# Designing an antibody against a Nif3-like protein

The target is a bacterial Nif3-like dinuclear metal center hexameric protein, and the sequence used here may be just one domain of it. The site is mostly helical, with an adjoining loop, and mixes hydrophobic and charged side chains.

Target sequence: MSNVQQLLEQYVKAVRFPDVSGFEILELLDIRSSLALRESELDEAQQAQLEEADSLFLHHIPLLYERISTLGPLSELRRRAAVPCSHWWWYLEKLVLREPIKG

Starting antibody Fv, heavy chain (HC) and light chain (LC): VH: QVQLVQSGAEVKKPGSSVKVSCKASGYTKRFRYIHWVRQAPGQGLEWMGVILPLFGLTDYNQRFKGRVTITADESTSTAYMELSSLRSEDTAVYYCARSDSAAFYFDYWGQGTLVTVSS VL: DIVMTQTPLSLSVTPGQPASISCRSSRSVEDYSGNYSVHWYLQKPGQSPQLLIYKVSNRHIGVPDRFSGSGSGTDFTLKISRVEAEDVGVYYCSQGTHTQITFGQGTKLEIK

Predicted complex (target, then binder):
Amino acid sequence: MSNVQQLLEQYVKAVRFPDVSGFEILELLDIRSSLALRESELDEAQQAQLEEADSLFLHHIPLLYERISTLGPLSELRRRAAVPCSHWWWYLEKLVLREPIKG
Amino acid sequence: QVQLVQSGAEVKKPGSSVKVSCKASGYTKRFRYIHWVRQAPGQGLEWMGVILPLFGLTDYNQRFKGRVTITADESTSTAYMELSSLRSEDTAVYYCARSDSAAFYFDYWGQGTLVTVSS
Amino acid sequence: DIVMTQTPLSLSVTPGQPASISCRSSRSVEDYSGNYSVHWYLQKPGQSPQLLIYKVSNRHIGVPDRFSGSGSGTDFTLKISRVEAEDVGVYYCSQGTHTQITFGQGTKLEIK
Repeated sequence: MSNVQQLLEQYVKAVRFPDVSGFEILELLDIRSSLALRESELDEAQQAQLEEADSLFLHHIPLLYERISTLGPLSELRRRAAVPCSHWWWYLEKLVLREPIKG
Repeated sequence: QVQLVQSGAEVKKPGSSVKVSCKASGYTKRFRYIHWVRQAPGQGLEWMGVILPLFGLTDYNQRFKGRVTITADESTSTAYMELSSLRSEDTAVYYCARSDSAAFYFDYWGQGTLVTVSS
Repeated sequence: DIVMTQTPLSLSVTPGQPASISCRSSRSVEDYSGNYSVHWYLQKPGQSPQLLIYKVSNRHIGVPDRFSGSGSGTDFTLKISRVEAEDVGVYYCSQGTHTQITFGQGTKLEIK
């Protein structure tokens, strides 16, 4: 039970309380990416928690997008973070407009 | 163990500039913030600014904006703080400090660099 | 700028006795989610500052459990349940809630 439970708890808390700074939202996106890389470490109960948290994330997209946009264009942030296109949470500008994520 | 090692003490004349380096060693996270904090002799701590090197994002204390430039070189894991138009009031110990959280608490500090501004 | 005001500015404490340091902000330091980015540092003589408490009440790794933090709104407190000789130095609070970080003016703790 190394850090994956800790990451999950951080993600769940962050999506419950999303009205934070752009820097904190940038950290939230990174936490979610870290969870994706360690999906094999999640048990069935933890997977259910993650799915519930993702649903809450999706509910908050307009607020998250507003706040992170103060840092700069999301395309530039993604480029510097070198994240794969499968990490859909990095595509807030597409999600708020319901546009496809281009890979 | 994370360690922050700063460049050595400097003596500068008024009107000149100083550039202090801060080299990070040990394991570090992608989201690592490097802050600069100074302390005049017998005085408290004063925050100067921050850089998030991965994204090139900076923010500065308004009282230093225009005189302070913070940069980073990712290839050498080194951050820099440059303070221009030096005055005698800028005599202080300059610290770099690390945070891996946007809550901005400083869990590692450099050893400090004394900058003395005198004619 | 948010001003962080510490009281007292100086403490002289008999070893083994408790100590309490107050930090008050000039306006609320609550973030949008109701959390506080208020932290405490100790600077021992001749040393760099070191983190004691982060986010009001969380002890940094290696900090003894005789140190505790509390507070909300504009009022925050660091408590030492039993002061030891190694606790000598200057204590600073800070806030980082909105990226413009400010420190309290410091509280010097001495052993009498």

All structures and binding effects here come from computer prediction, not laboratory measurement. Numbering runs sequentially along each chain, and residues without an HC or LC label belong to the target. Each design is built on and compared with the best so far, the incumbent.

## The Arg80 edge and the target's loop

Variant HC G56D/LC Y32S behaves as an improved binder in the prediction. In CDR-H2, HC Gly56 only grazes Arg80, whereas aspartate forms a salt bridge with it. In CDR-L1, LC Tyr32 lies against Asp19, Val20 and Arg67; the smaller serine keeps to Asp19 and hydrogen-bonds to its backbone. HC Phe55 also gains contact with Trp90. Either substitution could be responsible, and both enter the incumbent.

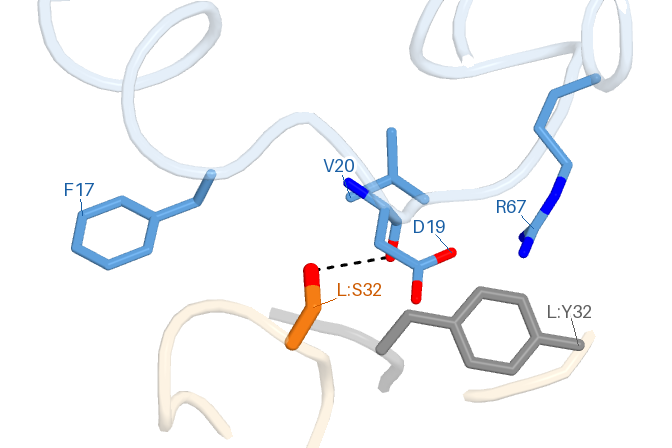
LC Y32S near Phe17, Asp19, Val20 and Arg67, with the old side chain gray, the new one orange and target residues blue. Dashes in these pictures mark polar contacts in a single prediction; a bond that most other predictions lack is treated as absent in the text.

## The helical face

HC F31V is evaluated for binding, and the computed call is strongly unfavorable. HC Phe31, in CDR-H1, rests across Leu26, Glu27 and Asp30. With valine, the model cannot place the antibody reliably. A short, branched side chain probably cannot cover the stretch of helix that the ring spans.

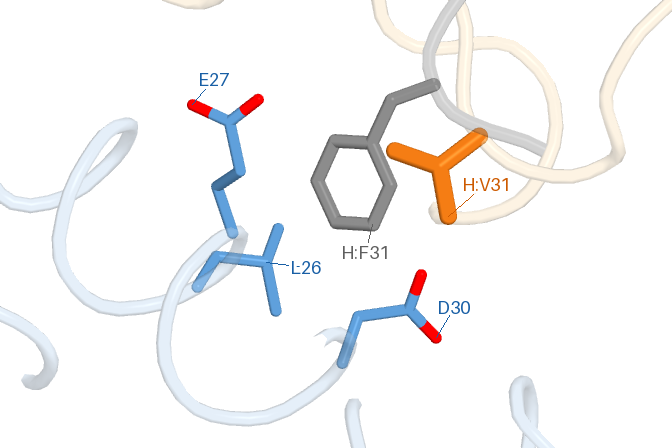
HC F31V beside Leu26, Glu27 and Asp30.

HC D56I/S101V is predicted to render the antibody a much weaker binder. Isoleucine removes the charge that pairs HC Asp56 with Arg80, while valine replaces a CDR-H3 serine that just brushes Glu27. No trustworthy complex emerges. Losing the salt bridge is a plausible cause, though the valine may contribute.

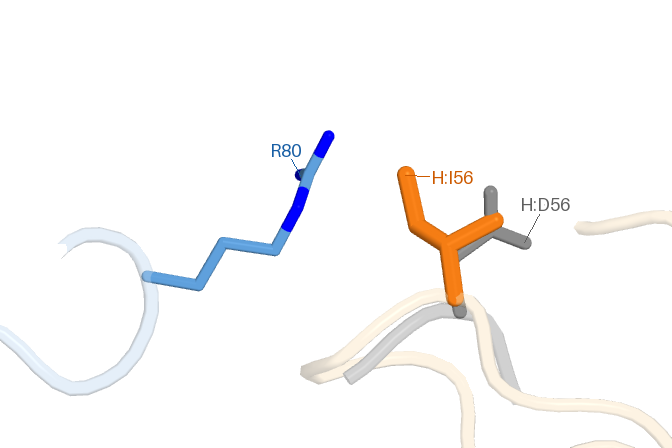
HC D56I beside Arg80.

Variant HC L57F is modelled as a severely compromised binder. HC Leu57 sits against Phe23, Leu71 and Leu77, and with phenylalanine the binding position becomes uncertain. The ring suits the patch's hydrophobic chemistry but is probably too bulky for the space.

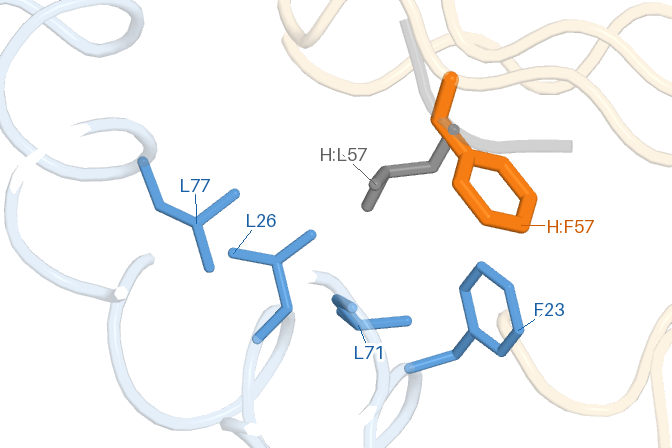
HC L57F among Phe23, Leu26, Leu71 and Leu77.

## The light chain at Asp19 and Phe23

For LC S32D/T99N, the predicted effect on binding is unfavorable. Aspartate gives up LC Ser32's hydrogen bond to the Asp19 backbone and puts a negative charge beside that acidic residue. In CDR-L3, asparagine touches Phe23 just as LC Thr99 does. Charge repulsion is the more apparent explanation, although the pair is not separated.

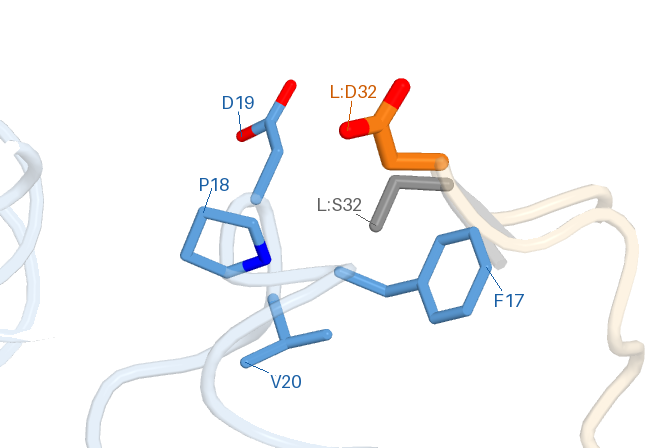
LC S32D beside Phe17, Pro18, Asp19 and Val20.

## CDR-H2 and its neighbors

HC F55Y/L57V renders the antibody a far stronger binder in the model. Tyrosine keeps HC Phe55's contacts with Leu26, Leu77, Arg80, Ala81 and Trp90. Valine at HC 57 retains Phe23 and Leu71 but lets go of Leu77, and the backbone of HC Leu54 gains a hydrogen bond to Arg80. The loop may settle better with a smaller neighbor beside the ring, but neither substitution can take sole credit. Both are carried forward.

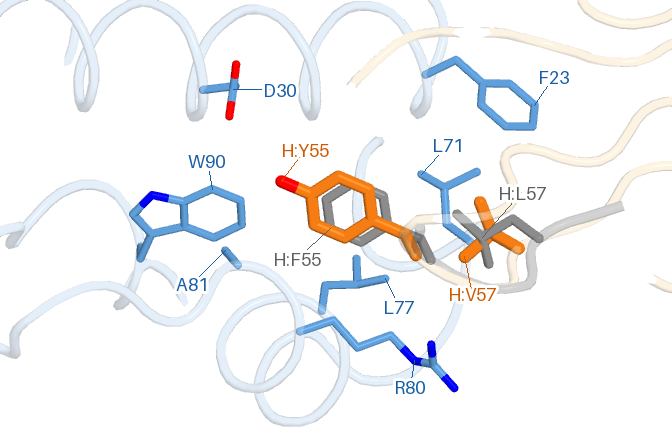
HC F55Y/L57V with Phe23, Asp30, Leu71, Leu77, Arg80, Ala81 and Trp90.

Variant HC Y33G/L54P is expected to be a compromised binder. Glycine removes HC Tyr33's packing against Phe23 and its hydrogen bond to Glu27. Proline at HC 54 only skims Arg80 and Ala81, without leucine's backbone hydrogen bond, and HC Tyr55 loses Arg80 too. New contacts from HC Arg30 to the Ala81 backbone and from HC Ala102 to Glu27 apparently fail to compensate.

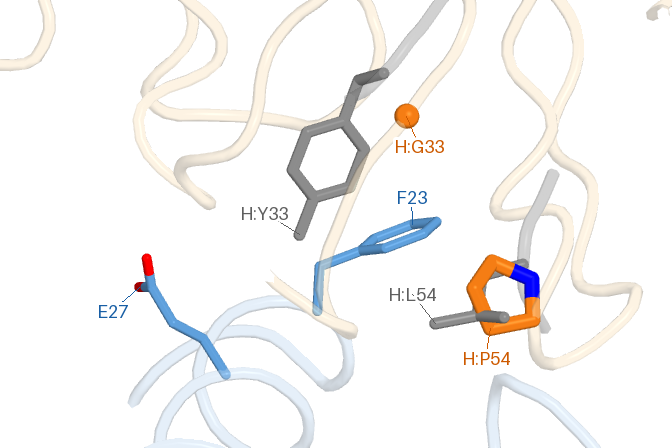
HC Y33G/L54P, with Phe23 and Glu27 shown.

## The charged margins

The computed call on HC D100E is neutral. HC Asp100, in CDR-H3, has no consistent contact with the target, and the longer glutamate barely reaches Glu27. Keeping the same charge at a peripheral position seems to matter little, and the incumbent stays.

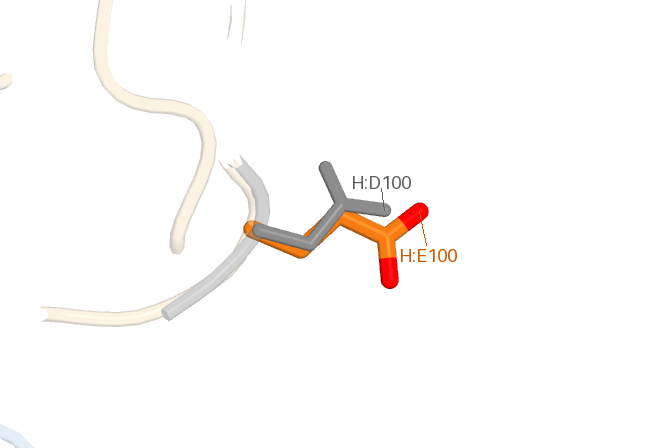
HC D100E, with no target residue close enough to draw.

HC R30V/LC S33D is predicted to weaken binding. Valine abandons HC Arg30's salt bridge with Asp30 and finds no stable contact. Aspartate at LC 33 keeps serine's contact with Phe17 and adds a salt bridge to Lys13, while HC Tyr55 gains a hydrogen bond to Asp30. The net loss suggests that the original charge pair is worth more than these replacements.

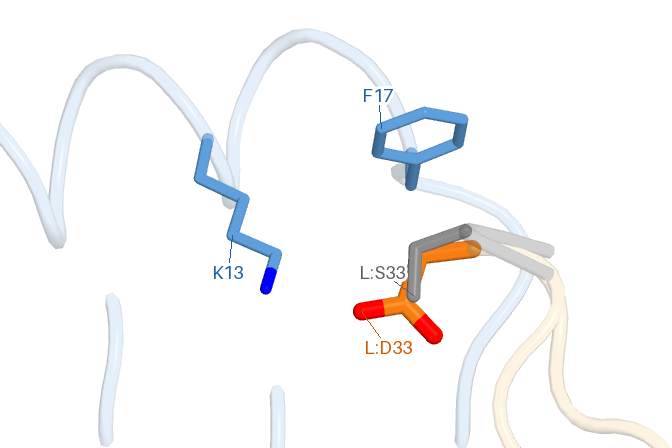
LC S33D beside Lys13 and Phe17.

## Around Arg80

Variant HC L54I/Y55N behaves as a badly compromised binder in the model. Isoleucine loses HC Leu54's backbone hydrogen bond and scarcely meets Arg80. Asparagine hydrogen-bonds to the Leu77 backbone and, through its own backbone, to Arg80, but surrenders all of HC Tyr55's packing. Polar bonds look like poor payment for a ring in this largely hydrophobic pocket, though isoleucine may share the blame.

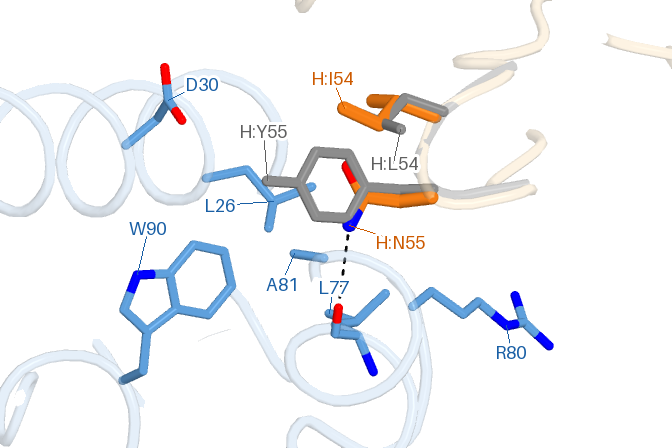
HC L54I/Y55N with Leu26, Asp30, Leu77, Arg80, Ala81 and Trp90.

HC L54F is evaluated next, and the predicted call is favorable. Phenylalanine preserves the backbone hydrogen bond to Arg80 and adds packing against it. Aromatic faces pair well with arginine's long, flat-tipped side chain, which may explain the gain even though LC Ser32 stops packing against Asp19 and LC Ser33 against Phe17. This design becomes the incumbent.

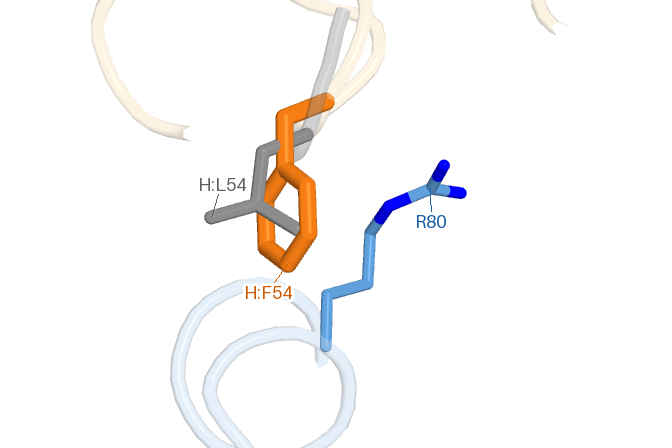
HC L54F beside Arg80.

## The light chain rim and CDR-H3

LC E30L/H98D leaves predicted binding about where it was. Leucine at LC 30 grazes Phe17, as glutamate does. LC His98 only brushes Asp19 and Ser21, and aspartate makes no lasting contact. Both positions appear marginal. HC Phe54 also loses its packing against Arg80 without evident cost, a reason not to lean too hard on that contact. Neither substitution is kept.

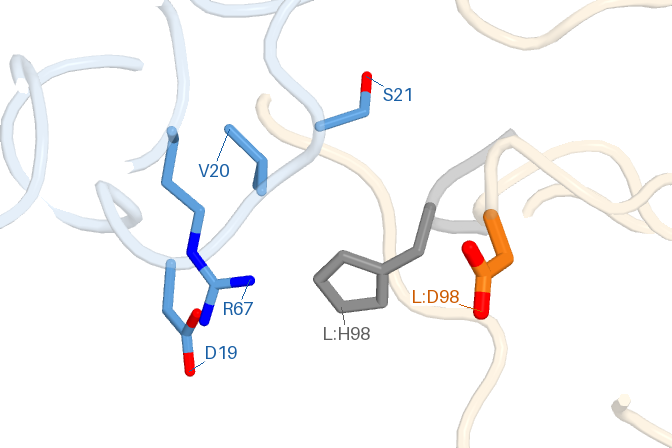
LC H98D near Asp19, Val20, Ser21 and Arg67.

Variant HC A102K/LC S32V is modelled as a compromised binder. HC Ala102 nestles against Phe23 and Glu24, with a backbone hydrogen bond to Glu27; lysine retains only Glu24. In the current incumbent, LC Ser32 touches Val20 and hydrogen-bonds to Glu24 through side chain and backbone, whereas valine touches only Phe17. HC Phe104 also loses Phe23. Either substitution could be disturbing the fit.

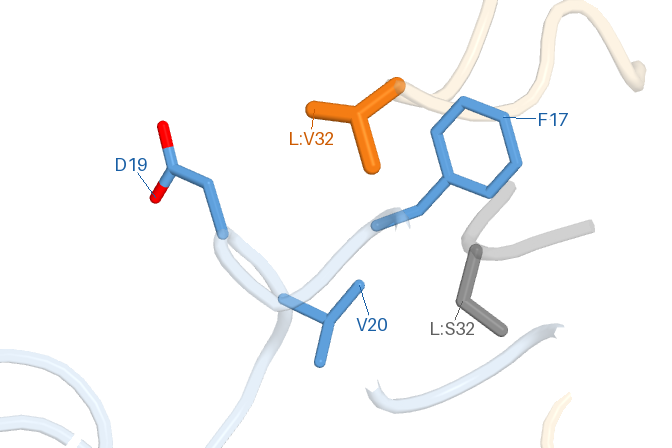
LC S32V near Phe17, Asp19 and Val20, with the old binder laid onto the new pose.

## The heavy chain's aromatic contacts

For HC F31Y/Y55R, the computed verdict is strongly unfavorable. Tyrosine at HC 31 adds a hydrogen bond to Asp30 but loses Leu26. Arginine at HC 55 forms a salt bridge with Asp30 while leaving Leu77, Arg80 and Trp90. Meanwhile, HC Arg30 loses its own bridge to Asp30, and HC Phe54 loses its hold on Arg80. The new arginine seems to displace an existing partner at the expense of packing.

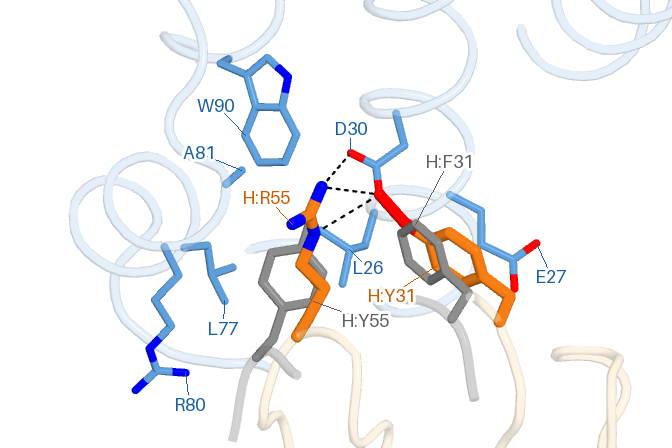
HC F31Y/Y55R with Leu26, Glu27, Asp30, Leu77, Arg80, Ala81 and Trp90.

HC F54V renders the antibody a weaker binder in the prediction. Both the packing and the backbone hydrogen bond to Arg80 disappear, and HC Ala102 slips off Phe23. Like isoleucine, valine branches close to the backbone, which may hinder the loop shape that leucine and phenylalanine allow.

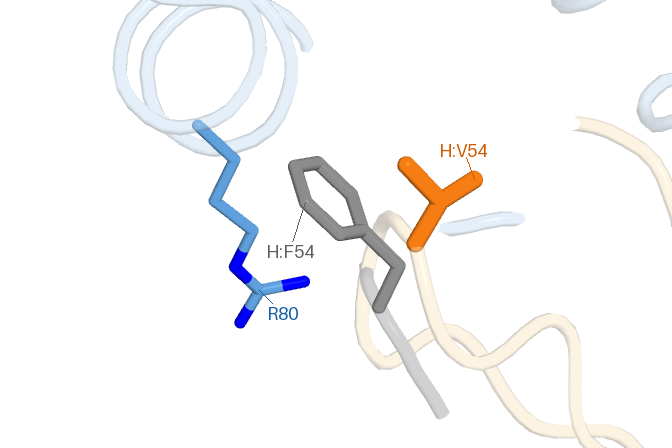
HC F54V beside Arg80.

Variant HC Y33H/F104M is predicted to be a heavily compromised binder. Histidine keeps neither HC Tyr33's contact with Phe23 nor its bond to Glu27, while methionine still touches Phe23 as HC Phe104 does. Elsewhere, HC Phe31, HC Val50 and HC Tyr55 lose some packing, and HC Phe54, HC Tyr55 and LC Ser32 gain other contacts. As with glycine, losing the tyrosine is a likely cause, but again it does not change alone.

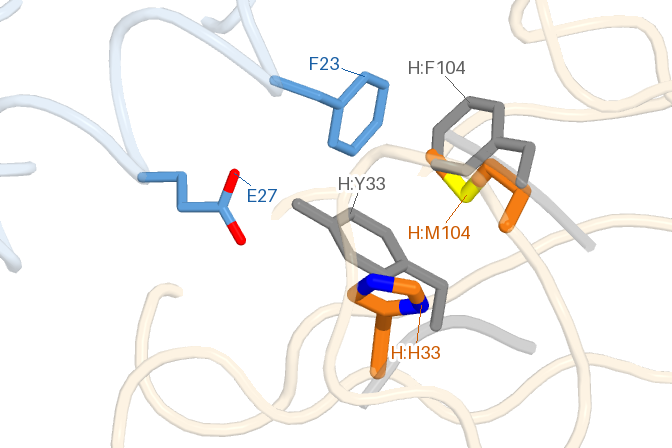
HC Y33H/F104M beside Phe23 and Glu27.

## Either side of Phe23

The modelled effect of HC F54E/V57I is unfavorable. Glutamate might seem a natural partner for Arg80, yet it hardly touches it and forfeits phenylalanine's packing and backbone bond. Isoleucine at HC 57 adds Leu77 to valine's Phe23 and Leu71, and HC Arg30 and HC Tyr33 pack against Asp30 and Glu27, respectively. The losses at HC 54 may outweigh these gains, or the larger HC 57 may itself fit less well.

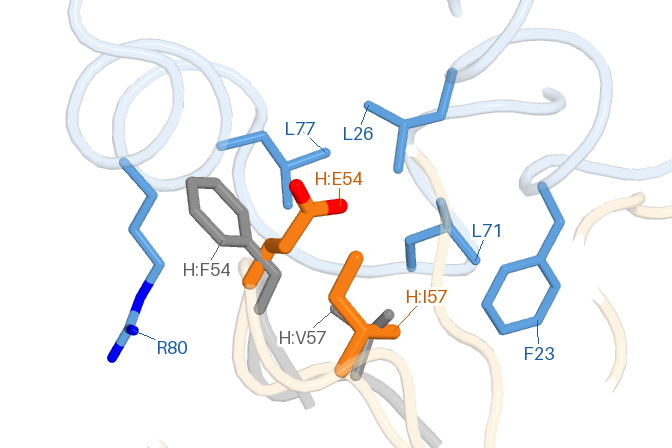
HC F54E/V57I with Phe23, Leu26, Leu71, Leu77 and Arg80.

HC A102K on its own lowers predicted binding strength. Lysine lies against Glu24 and Glu27 but forms no salt bridge with either, and alanine's Phe23 contact and backbone bond to Glu27 are gone. A close fit appears to matter more here than complementary charge.

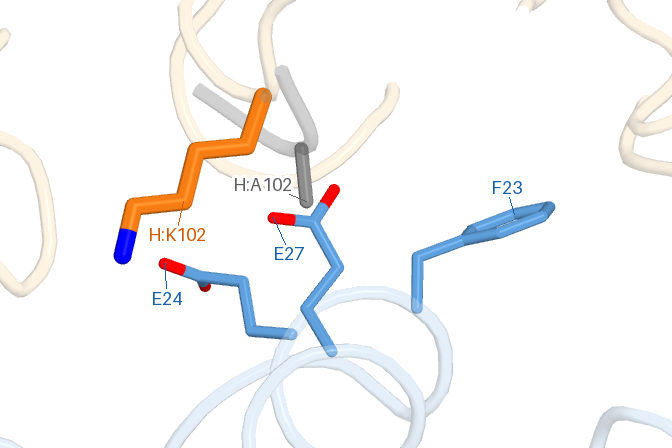
HC A102K beside Phe23, Glu24 and Glu27.

## What this target wants

The best design carries HC L54F/F55Y/G56D/L57V and LC Y32S. It is predicted to bind far better than the starting antibody, with a confidently modelled interface.

Final sequences: VH: QVQLVQSGAEVKKPGSSVKVSCKASGYTKRFRYIHWVRQAPGQGLEWMGVILPFYDVTDYNQRFKGRVTITADESTSTAYMELSSLRSEDTAVYYCARSDSAAFYFDYWGQGTLVTVSS VL: DIVMTQTPLSLSVTPGQPASISCRSSRSVEDSSGNYSVHWYLQKPGQSPQLLIYKVSNRHIGVPDRFSGSGSGTDFTLKISRVEAEDVGVYYCSQGTHTQITFGQGTKLEIK

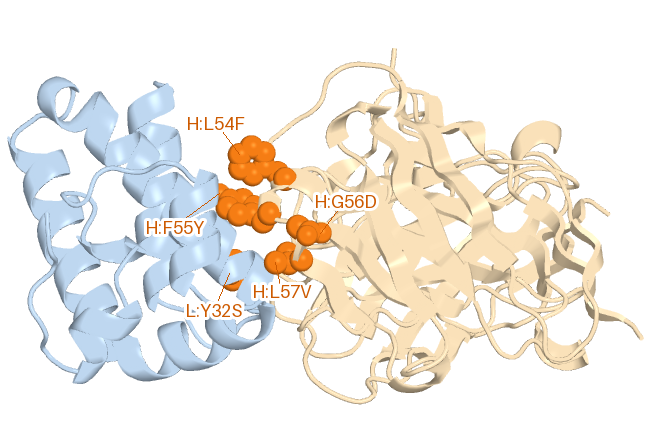
The whole final complex, with the target pale blue, the binder pale orange and side chains that differ from the start as orange spheres.

The predictions favor surrounding Phe23, which meets HC Tyr33, Val50, Leu52, Val57, Asp59, Ala102 and Phe104, along with LC Thr99. Small side chains suit HC 57 and HC 102, where phenylalanine and lysine, respectively, fare poorly. Along the same helix, the preferred set is phenylalanine at HC 31, tyrosine at HC 33 to reach Glu27, and arginine at HC 30 to pair with Asp30.

Around Arg80, the models favor phenylalanine at HC 54, an aromatic ring at HC 55 extending to Leu26, Leu77 and Trp90, and aspartate at HC 56. At LC 32, small, uncharged serine suits the acidic surroundings. Several of these preferences come from paired substitutions and are correspondingly less certain.

The predictions argue against shrinking the key rings, putting valine or isoleucine at HC 54, placing an acid beside Asp19, or trading established packing for a new charge pair. HC 100, LC 30 and LC 98 appear tolerant, but the substitutions tried there offer no predicted gain.